Minibinder design against a Lentisphaera truncated hemoglobin

The target is the group 1 truncated hemoglobin from Lentisphaera.

Target sequence: MQSLFHKIGGVPGIEKFLDEFYPIMLNDDRVKDYFKDIDLEALKSHQTFFLSYIFGGIPEYTRQSLKDSHSHLKITNEVFDITLDNMLKALQKVNLDTSSTVAAMSILETVRDDLVSR

Starting binder sequence: MKVEISEEEWEEAREDAEEQAYRVFKRIAKKLGVKLSEDEEEEAFEEVFDFILPELLYELLLEKLKELLEAQ

Modelled complex:
Amino acid sequence: MQSLFHKIGGVPGIEKFLDEFYPIMLNDDRVKDYFKDIDLEALKSHQTFFLSYIFGGIPEYTRQSLKDSHSHLKITNEVFDITLDNMLKALQKVNLDTSSTVAAMSILETVRDDLVSR
Amino acid sequence: MKVEISEEEWEEAREDAEEQAYRVFKRIAKKLGVKLSEDEEEEAFEEVFDFILPELLYELLLEKLKELLEAQ
């Protein structure tokens, strides 16, 4: 049974996913302004490592790195929900199968509380 | 200094991970309007469970270590 990291195509596949995901986010009037002061190149590099960890491909990503990388992001539950919906659209564009898509979305949901600011 | 997870804590974490994995993947599948075969459900459950269990155990170990260091 292949891991999600392998099924999405490893780092190159995650990079293709992000290439579909960021245009969706930047054209979404509901969330684009939350990213106005973010260095998108740095964010993309960071998200590649985060998703590699989420999908089970990089064991070197630590718990502290997860918290540190999101401590300065002001993400609400509403923004997180919109982000998940846009991630789904991007996952479908990179041809991830349905079971893997449900698993990826479920794992992302389990880390909601680590990412959402209160 | 020694930090251990008891057998009771291990079993509780495993049961918690199973419950969380089933609850979340079923909720997500329903939200997305997706019907999974039994094999697809097993695959999705295993991926989610394999992510959750290590996270629960890691957080428990961190709590135990933090309490030990603060007691000094």

All structures and binding effects here are model predictions, and experiments might show something different.

1. The starting binder, the first template, receives E42S, E59D and E70A in helix 2. Only Glu59 has a steady partner, forming a salt bridge with target Arg63. Predicted binding is essentially unchanged, and the template stays. Asp59 keeps the bridge, so a shorter acid apparently suffices.

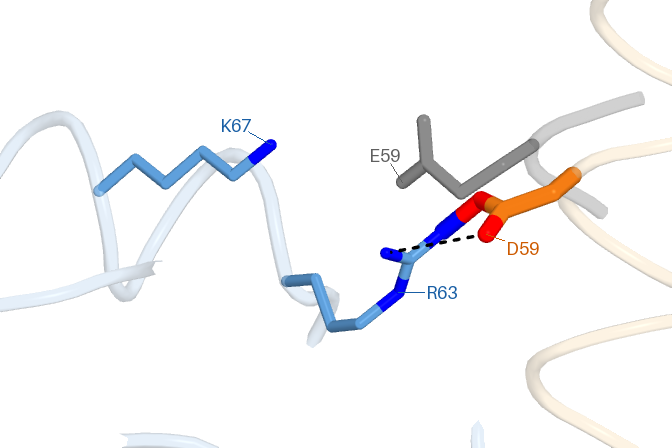
E59D beside target Arg63 and Lys67, with the old side chain gray, the new one orange and target residues blue. Dashes in these pictures mark polar contacts in a single prediction; the description keeps to bonds found in a majority of the models.

2. This candidate combines I28L, E43N and E55Q. Ile28 in helix 1 lies against target Val102, Met105, Ser106 and Glu109. Glu43 is peripheral, while Glu55 hydrogen-bonds to target Tyr53 and pairs with Arg63. Predicted binding is greatly reduced. Leu28 loses Val102 and Ser106, Asn43 meets target Met1, and Gln55 trades the salt bridge for a backbone hydrogen bond. Poorer fit at position 28 may contribute.

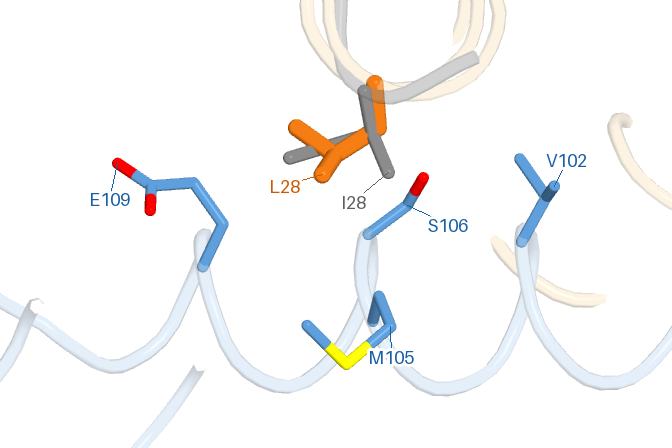
I28L with target Val102, Met105, Ser106 and Glu109.

3. R27H, K31L and L36Q alter helix 1 and the following loop. Arg27 pairs with target Glu109, Lys31 grazes Asp85, and Leu36 rests on Val102. Predicted binding is sharply reduced, and the binder cannot be placed reliably. A polar glutamine may cover Val102 poorly, but no contacts are available to confirm this.

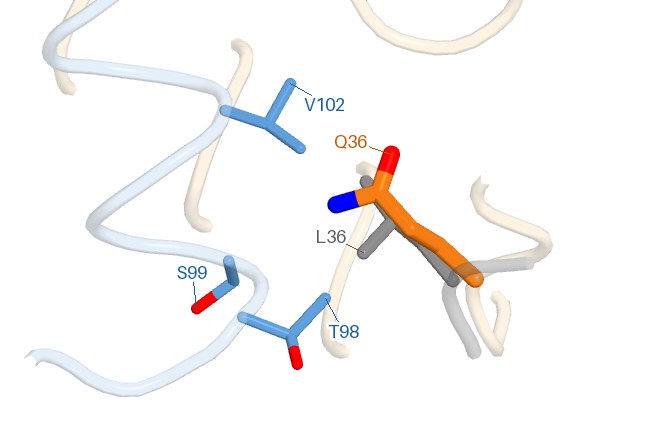
L36Q near target Thr98, Ser99 and Val102.

4. The substitutions are F25Y, L32I and V34N. Phe25 skims target Val102 and Ser106, Leu32 touches Leu88, and the loop's Val34 touches Thr98. Predicted binding is reduced. Tyr25 and Ile32 both reach Val102, but Asn34 has no steady partner and binder Phe51 loses target Val111. The lost nonpolar contacts may outweigh the gains.

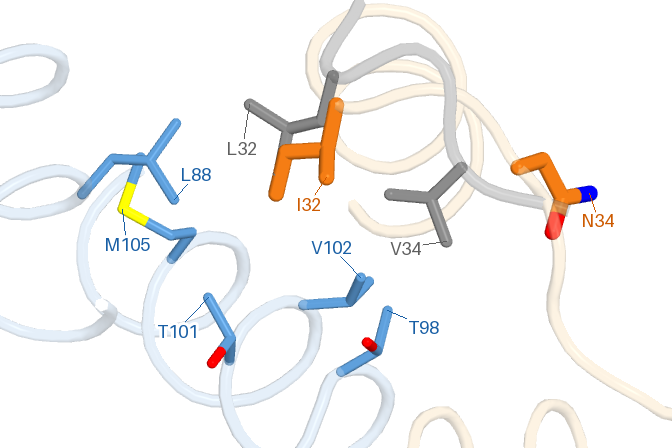
L32I and V34N with target Leu88, Thr98 and Val102.

5. V34Y, A44N and F51I come together. Val34 contacts target Thr98, and Ala44 brushes Ser99 and Ala103. Phe51, in helix 2, sits on a hydrophobic target patch of Tyr53, Ile54, Ile107 and Val111. The result is greatly reduced predicted binding, with no dependable bound arrangement. Isoleucine may cover the patch less well, though either other substitution could also be responsible.

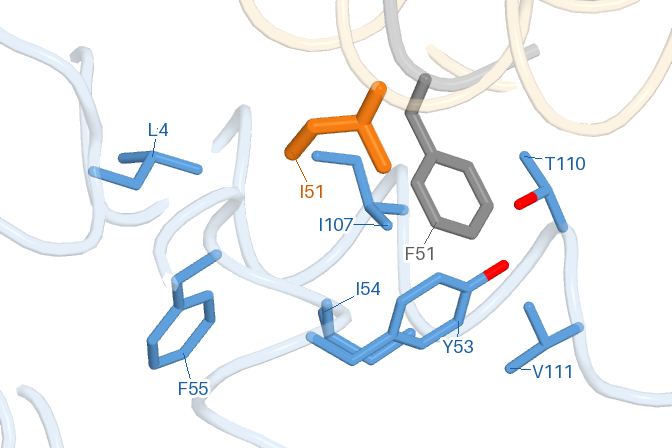
F51I laid onto the template's pose, with target Tyr53, Ile54, Ile107 and Val111.

6. This candidate carries F25T, E55W and Y58M. Phe25 is marginal, Tyr58 has no steady contact, and Glu55 engages target Tyr53 and Arg63. Predicted binding is about the same, so nothing is carried forward. Trp55 lies against target Tyr53, Arg63 and Leu66, while binder Ala44 and Glu47 gain polar contacts with target Ser99 and Lys7. These may offset the lost salt bridge.

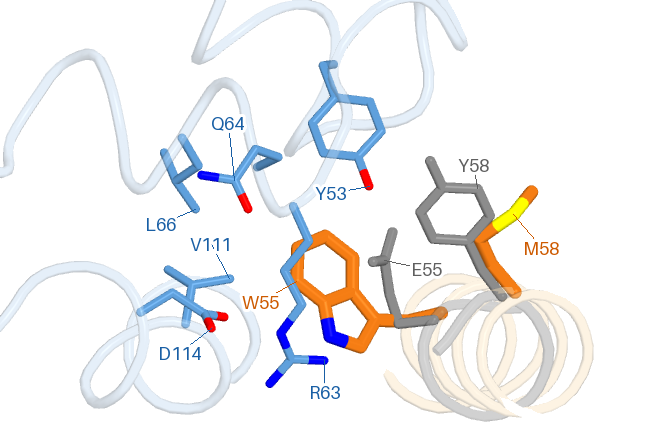
E55W and Y58M with target Tyr53, Arg63 and Leu66.

7. I28E, F51G and E59M replace the isoleucine beside target Val102 and Glu109, the ring on the hydrophobic patch, and a partner of target Arg63. Predicted binding is greatly reduced, and no trustworthy complex emerges. Glycine probably leaves the patch bare, and Glu28 may repel Glu109.

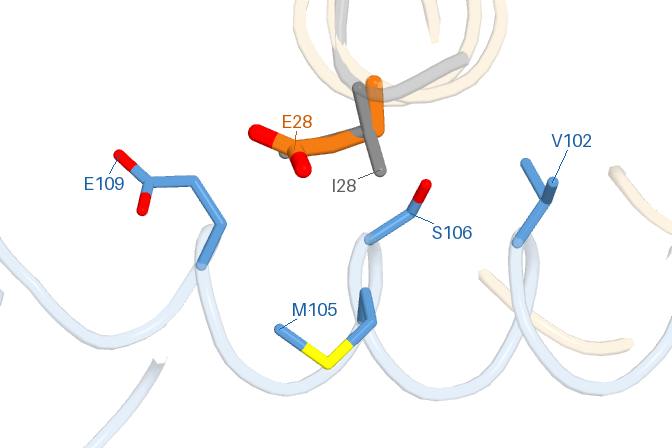
I28E among target Val102, Met105, Ser106 and Glu109.

8. K31A, F51T and Y58F are combined. Lys31 and Tyr58 make little or no contact, whereas Phe51 covers the hydrophobic patch. Here predicted binding is sharply reduced, leaving the binder's placement uncertain. Small, polar threonine is the likeliest cause, although its effect is not isolated.

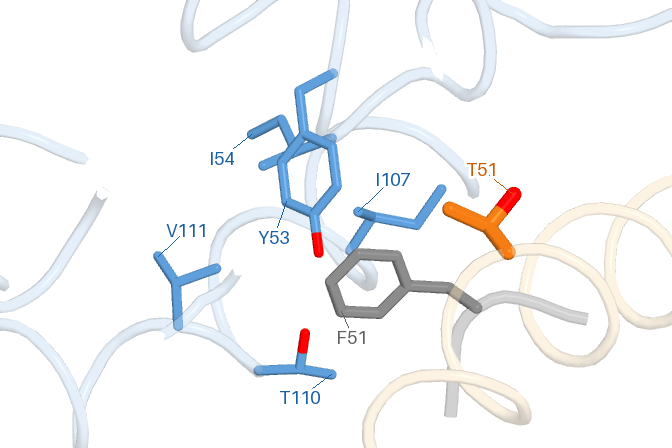
F51T facing target Tyr53, Ile54, Ile107 and Val111.

9. F25K, I28T and E59Q change the marginal Phe25, the Ile28 lying across target Ser106, and the Glu59 paired with target Arg63. Predicted binding is effectively unchanged, and the template stays. Thr28 keeps target Val102 and Met105 and hydrogen-bonds to Ser106, perhaps balancing the loss of salt bridges from binder positions 27 and 59.

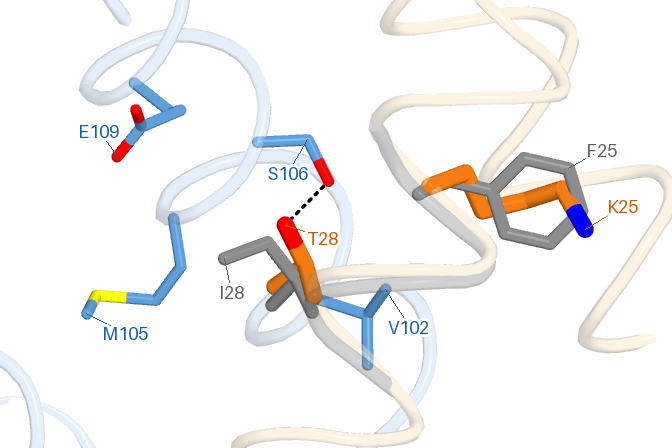
I28T and F25K with target Val102, Met105, Ser106 and Glu109.

10. The substitutions are L32F, E40D and E59M. Leu32 touches target Leu88, Glu40 has a backbone hydrogen bond to target Ser99, and Glu59 pairs with Arg63. This candidate shows reduced predicted binding. Phe32 adds target Leu84, Asp85 and Met105, but the hydrogen bond and salt bridge disappear, and binder Val34 and Phe51 lose Thr98 and Val111, respectively. The bulkier ring may shift the binder.

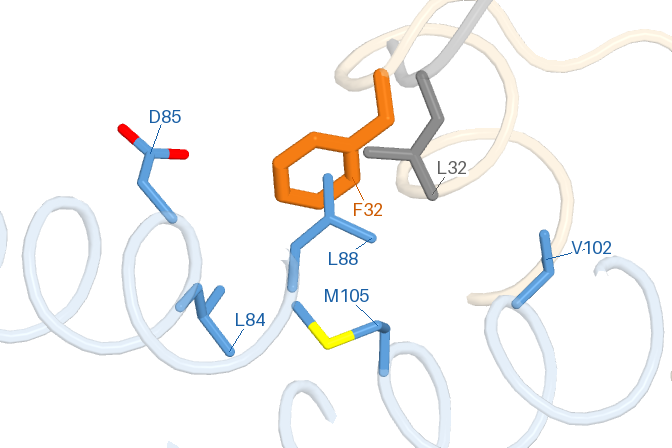
L32F beside target Leu84, Asp85, Leu88 and Met105.

11. E40Q, E47D and L62E all lie in helix 2. Glu40 contacts target Ser99, Glu47 rests on target Ser3, Leu4 and Ala103, and Leu62 has no steady partner. Predicted binding is improved, and this candidate becomes the template. Gln40 preserves the Ser99 contacts, Glu62 stays off the interface, and Asp47 forms a salt bridge with target Lys7. That bridge is a plausible but unisolated source of the gain.

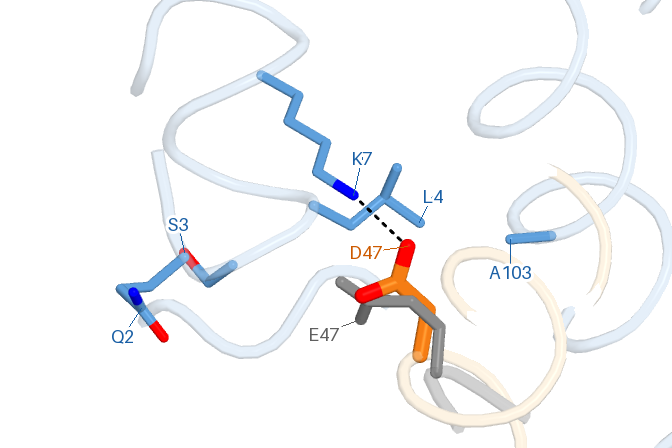
E47D with target Ser3, Leu4, Lys7 and Ala103.

12. The new template receives K31H, E43M and E55D. Lys31 and Glu43 sit near like charges, target Arg112 and Asp97, and Glu55 engages Tyr53 and Arg63. Predicted binding is reduced. His31 hydrogen-bonds to target Asp85, Met43 only grazes Ser99, and Asp55 keeps the Arg63 bridge. However, both Asp55 and Phe51 lose target Tyr53, which may cost more than relieving the repulsions gains.

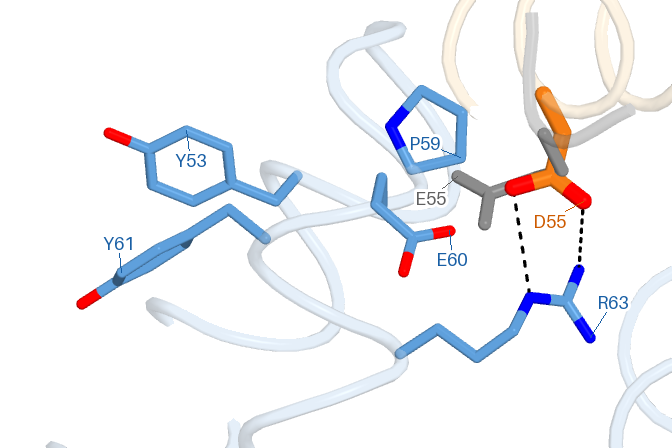
E55D near target Tyr53, Pro59 and Arg63.

13. This candidate introduces F25I, I28T and A44V. Phe25 is marginal, Ile28 now touches target Met105, Ser106 and Glu109, and Ala44 has a backbone hydrogen bond to target Ser99. With predicted binding improved, it becomes the template. Ile25 stays marginal, Thr28 reaches target Val102 and hydrogen-bonds to Ser106, and Val44 nestles against Ser99, Val102 and Ala103. Since I28T also appears in the neutral candidate 9, the gain may depend on the accompanying residues.

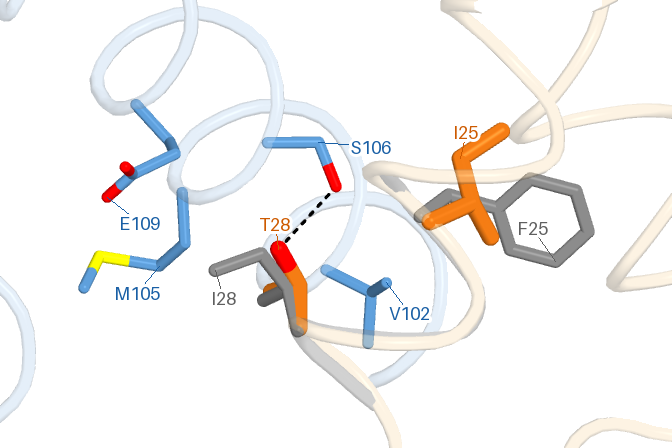
I28T and F25I with target Val102, Met105, Ser106 and Glu109.

14. V24L, V44A and F51L alter both helices. Val24 touches target Ser106, Glu109 and Thr110, Val44 lies against Ser99, Val102 and Ala103, and Phe51 covers the hydrophobic patch. Predicted binding is reduced. Leu24 retains only Glu109, Ala44 only a backbone hydrogen bond to Ser99, and Leu51 only target Ile107. Looser packing across these sites is the likely reason.

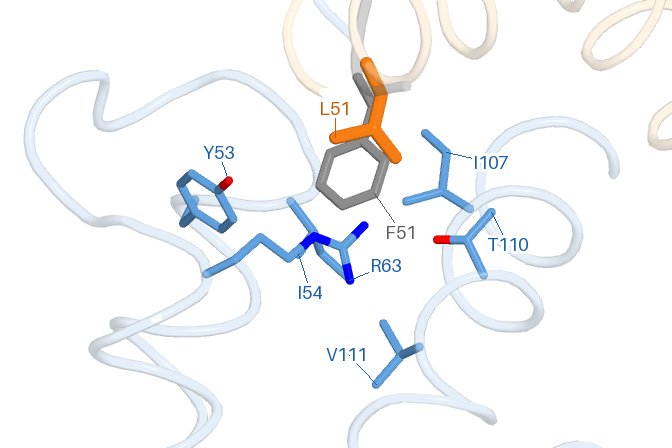
F51L facing target Tyr53, Ile54, Ile107 and Val111.

15. The substitutions are E19K, V44A and D47Q. Glu19 has no steady partner, Val44 sits by target Ser99, Val102 and Ala103, and Asp47 pairs with target Lys7. Predicted binding is roughly unchanged, and the template is kept. Lys19 stays free and Ala44 makes only faint contact, while Gln47 hydrogen-bonds to the backbone of target Gln2. That bond may compensate, so neither Val44 nor the Lys7 bridge appears indispensable.

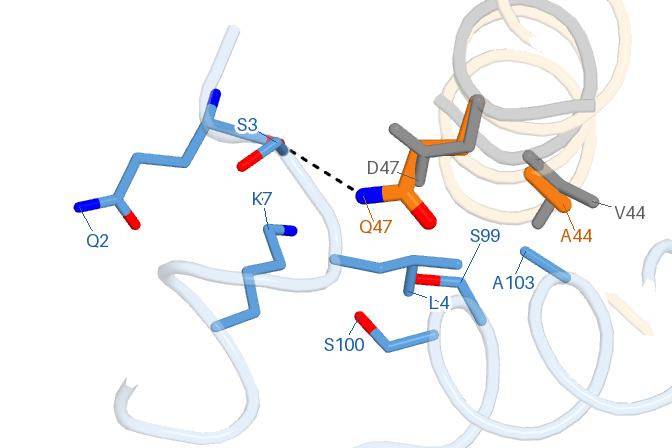
D47Q and V44A with target Gln2, Leu4, Lys7, Ser99 and Ala103.

16. I52L, E55R and E59Q modify helix 2. Ile52 touches target Thr110, Glu55 engages Tyr53 and Arg63, and Glu59 now only brushes Arg63. Predicted binding is essentially unchanged, so the template stays. Leu52 keeps Thr110 and Gln59 rests on Arg63. Arg55 pairs with target Asp114 and hydrogen-bonds to the Thr110 backbone, perhaps offsetting repulsion from Arg63.

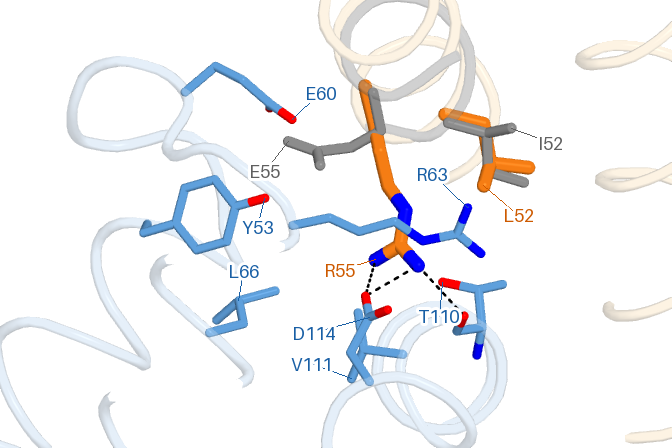
E55R and I52L with target Tyr53, Arg63, Thr110 and Asp114.

Candidate 13 has the best predicted binding overall, with a confidently modelled interface. It differs from the start by F25I, I28T, E40Q, A44V, E47D and L62E.

Final binder sequence: MKVEISEEEWEEAREDAEEQAYRVIKRTAKKLGVKLSEDQEEEVFEDVFDFILPELLYELLEEKLKELLEAQ

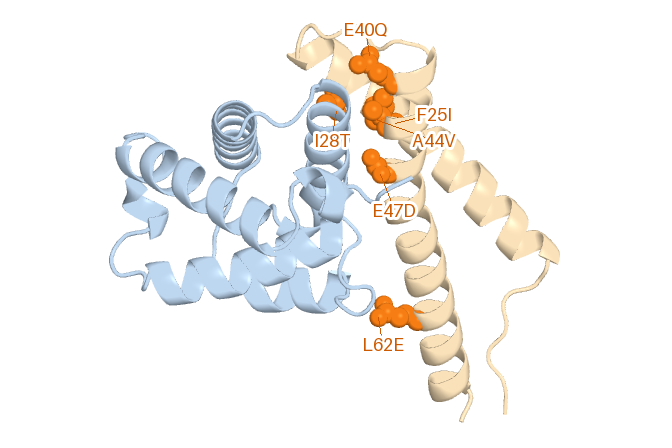
The final complex, with the target pale blue, the binder pale orange and side chains that differ from the start as orange spheres.

The predictions favor phenylalanine at binder position 51, covering target Tyr53, Ile54, Ile107 and Val111. Every candidate with a smaller residue there has reduced predicted binding, though each carries other substitutions too. Along the target helix from Thr98 to Thr110, they favor compact, branched side chains: binder Val24, Val34, Leu36, and threonine or isoleucine at 28, with valine or alanine at 44. Binder Leu32 covers target Leu88 nearby.

The polar edges allow more choice. Binder position 47 accepts aspartate or glutamine, and 59 need not be acidic. Position 55 accepts glutamate, tryptophan or arginine, each long enough to find partners. The predictions argue against shrinking Phe51 and, more tentatively, against polar residues at 34 and 36, leucine or glutamate at 28, a ring at 32, and aspartate or glutamine at 55.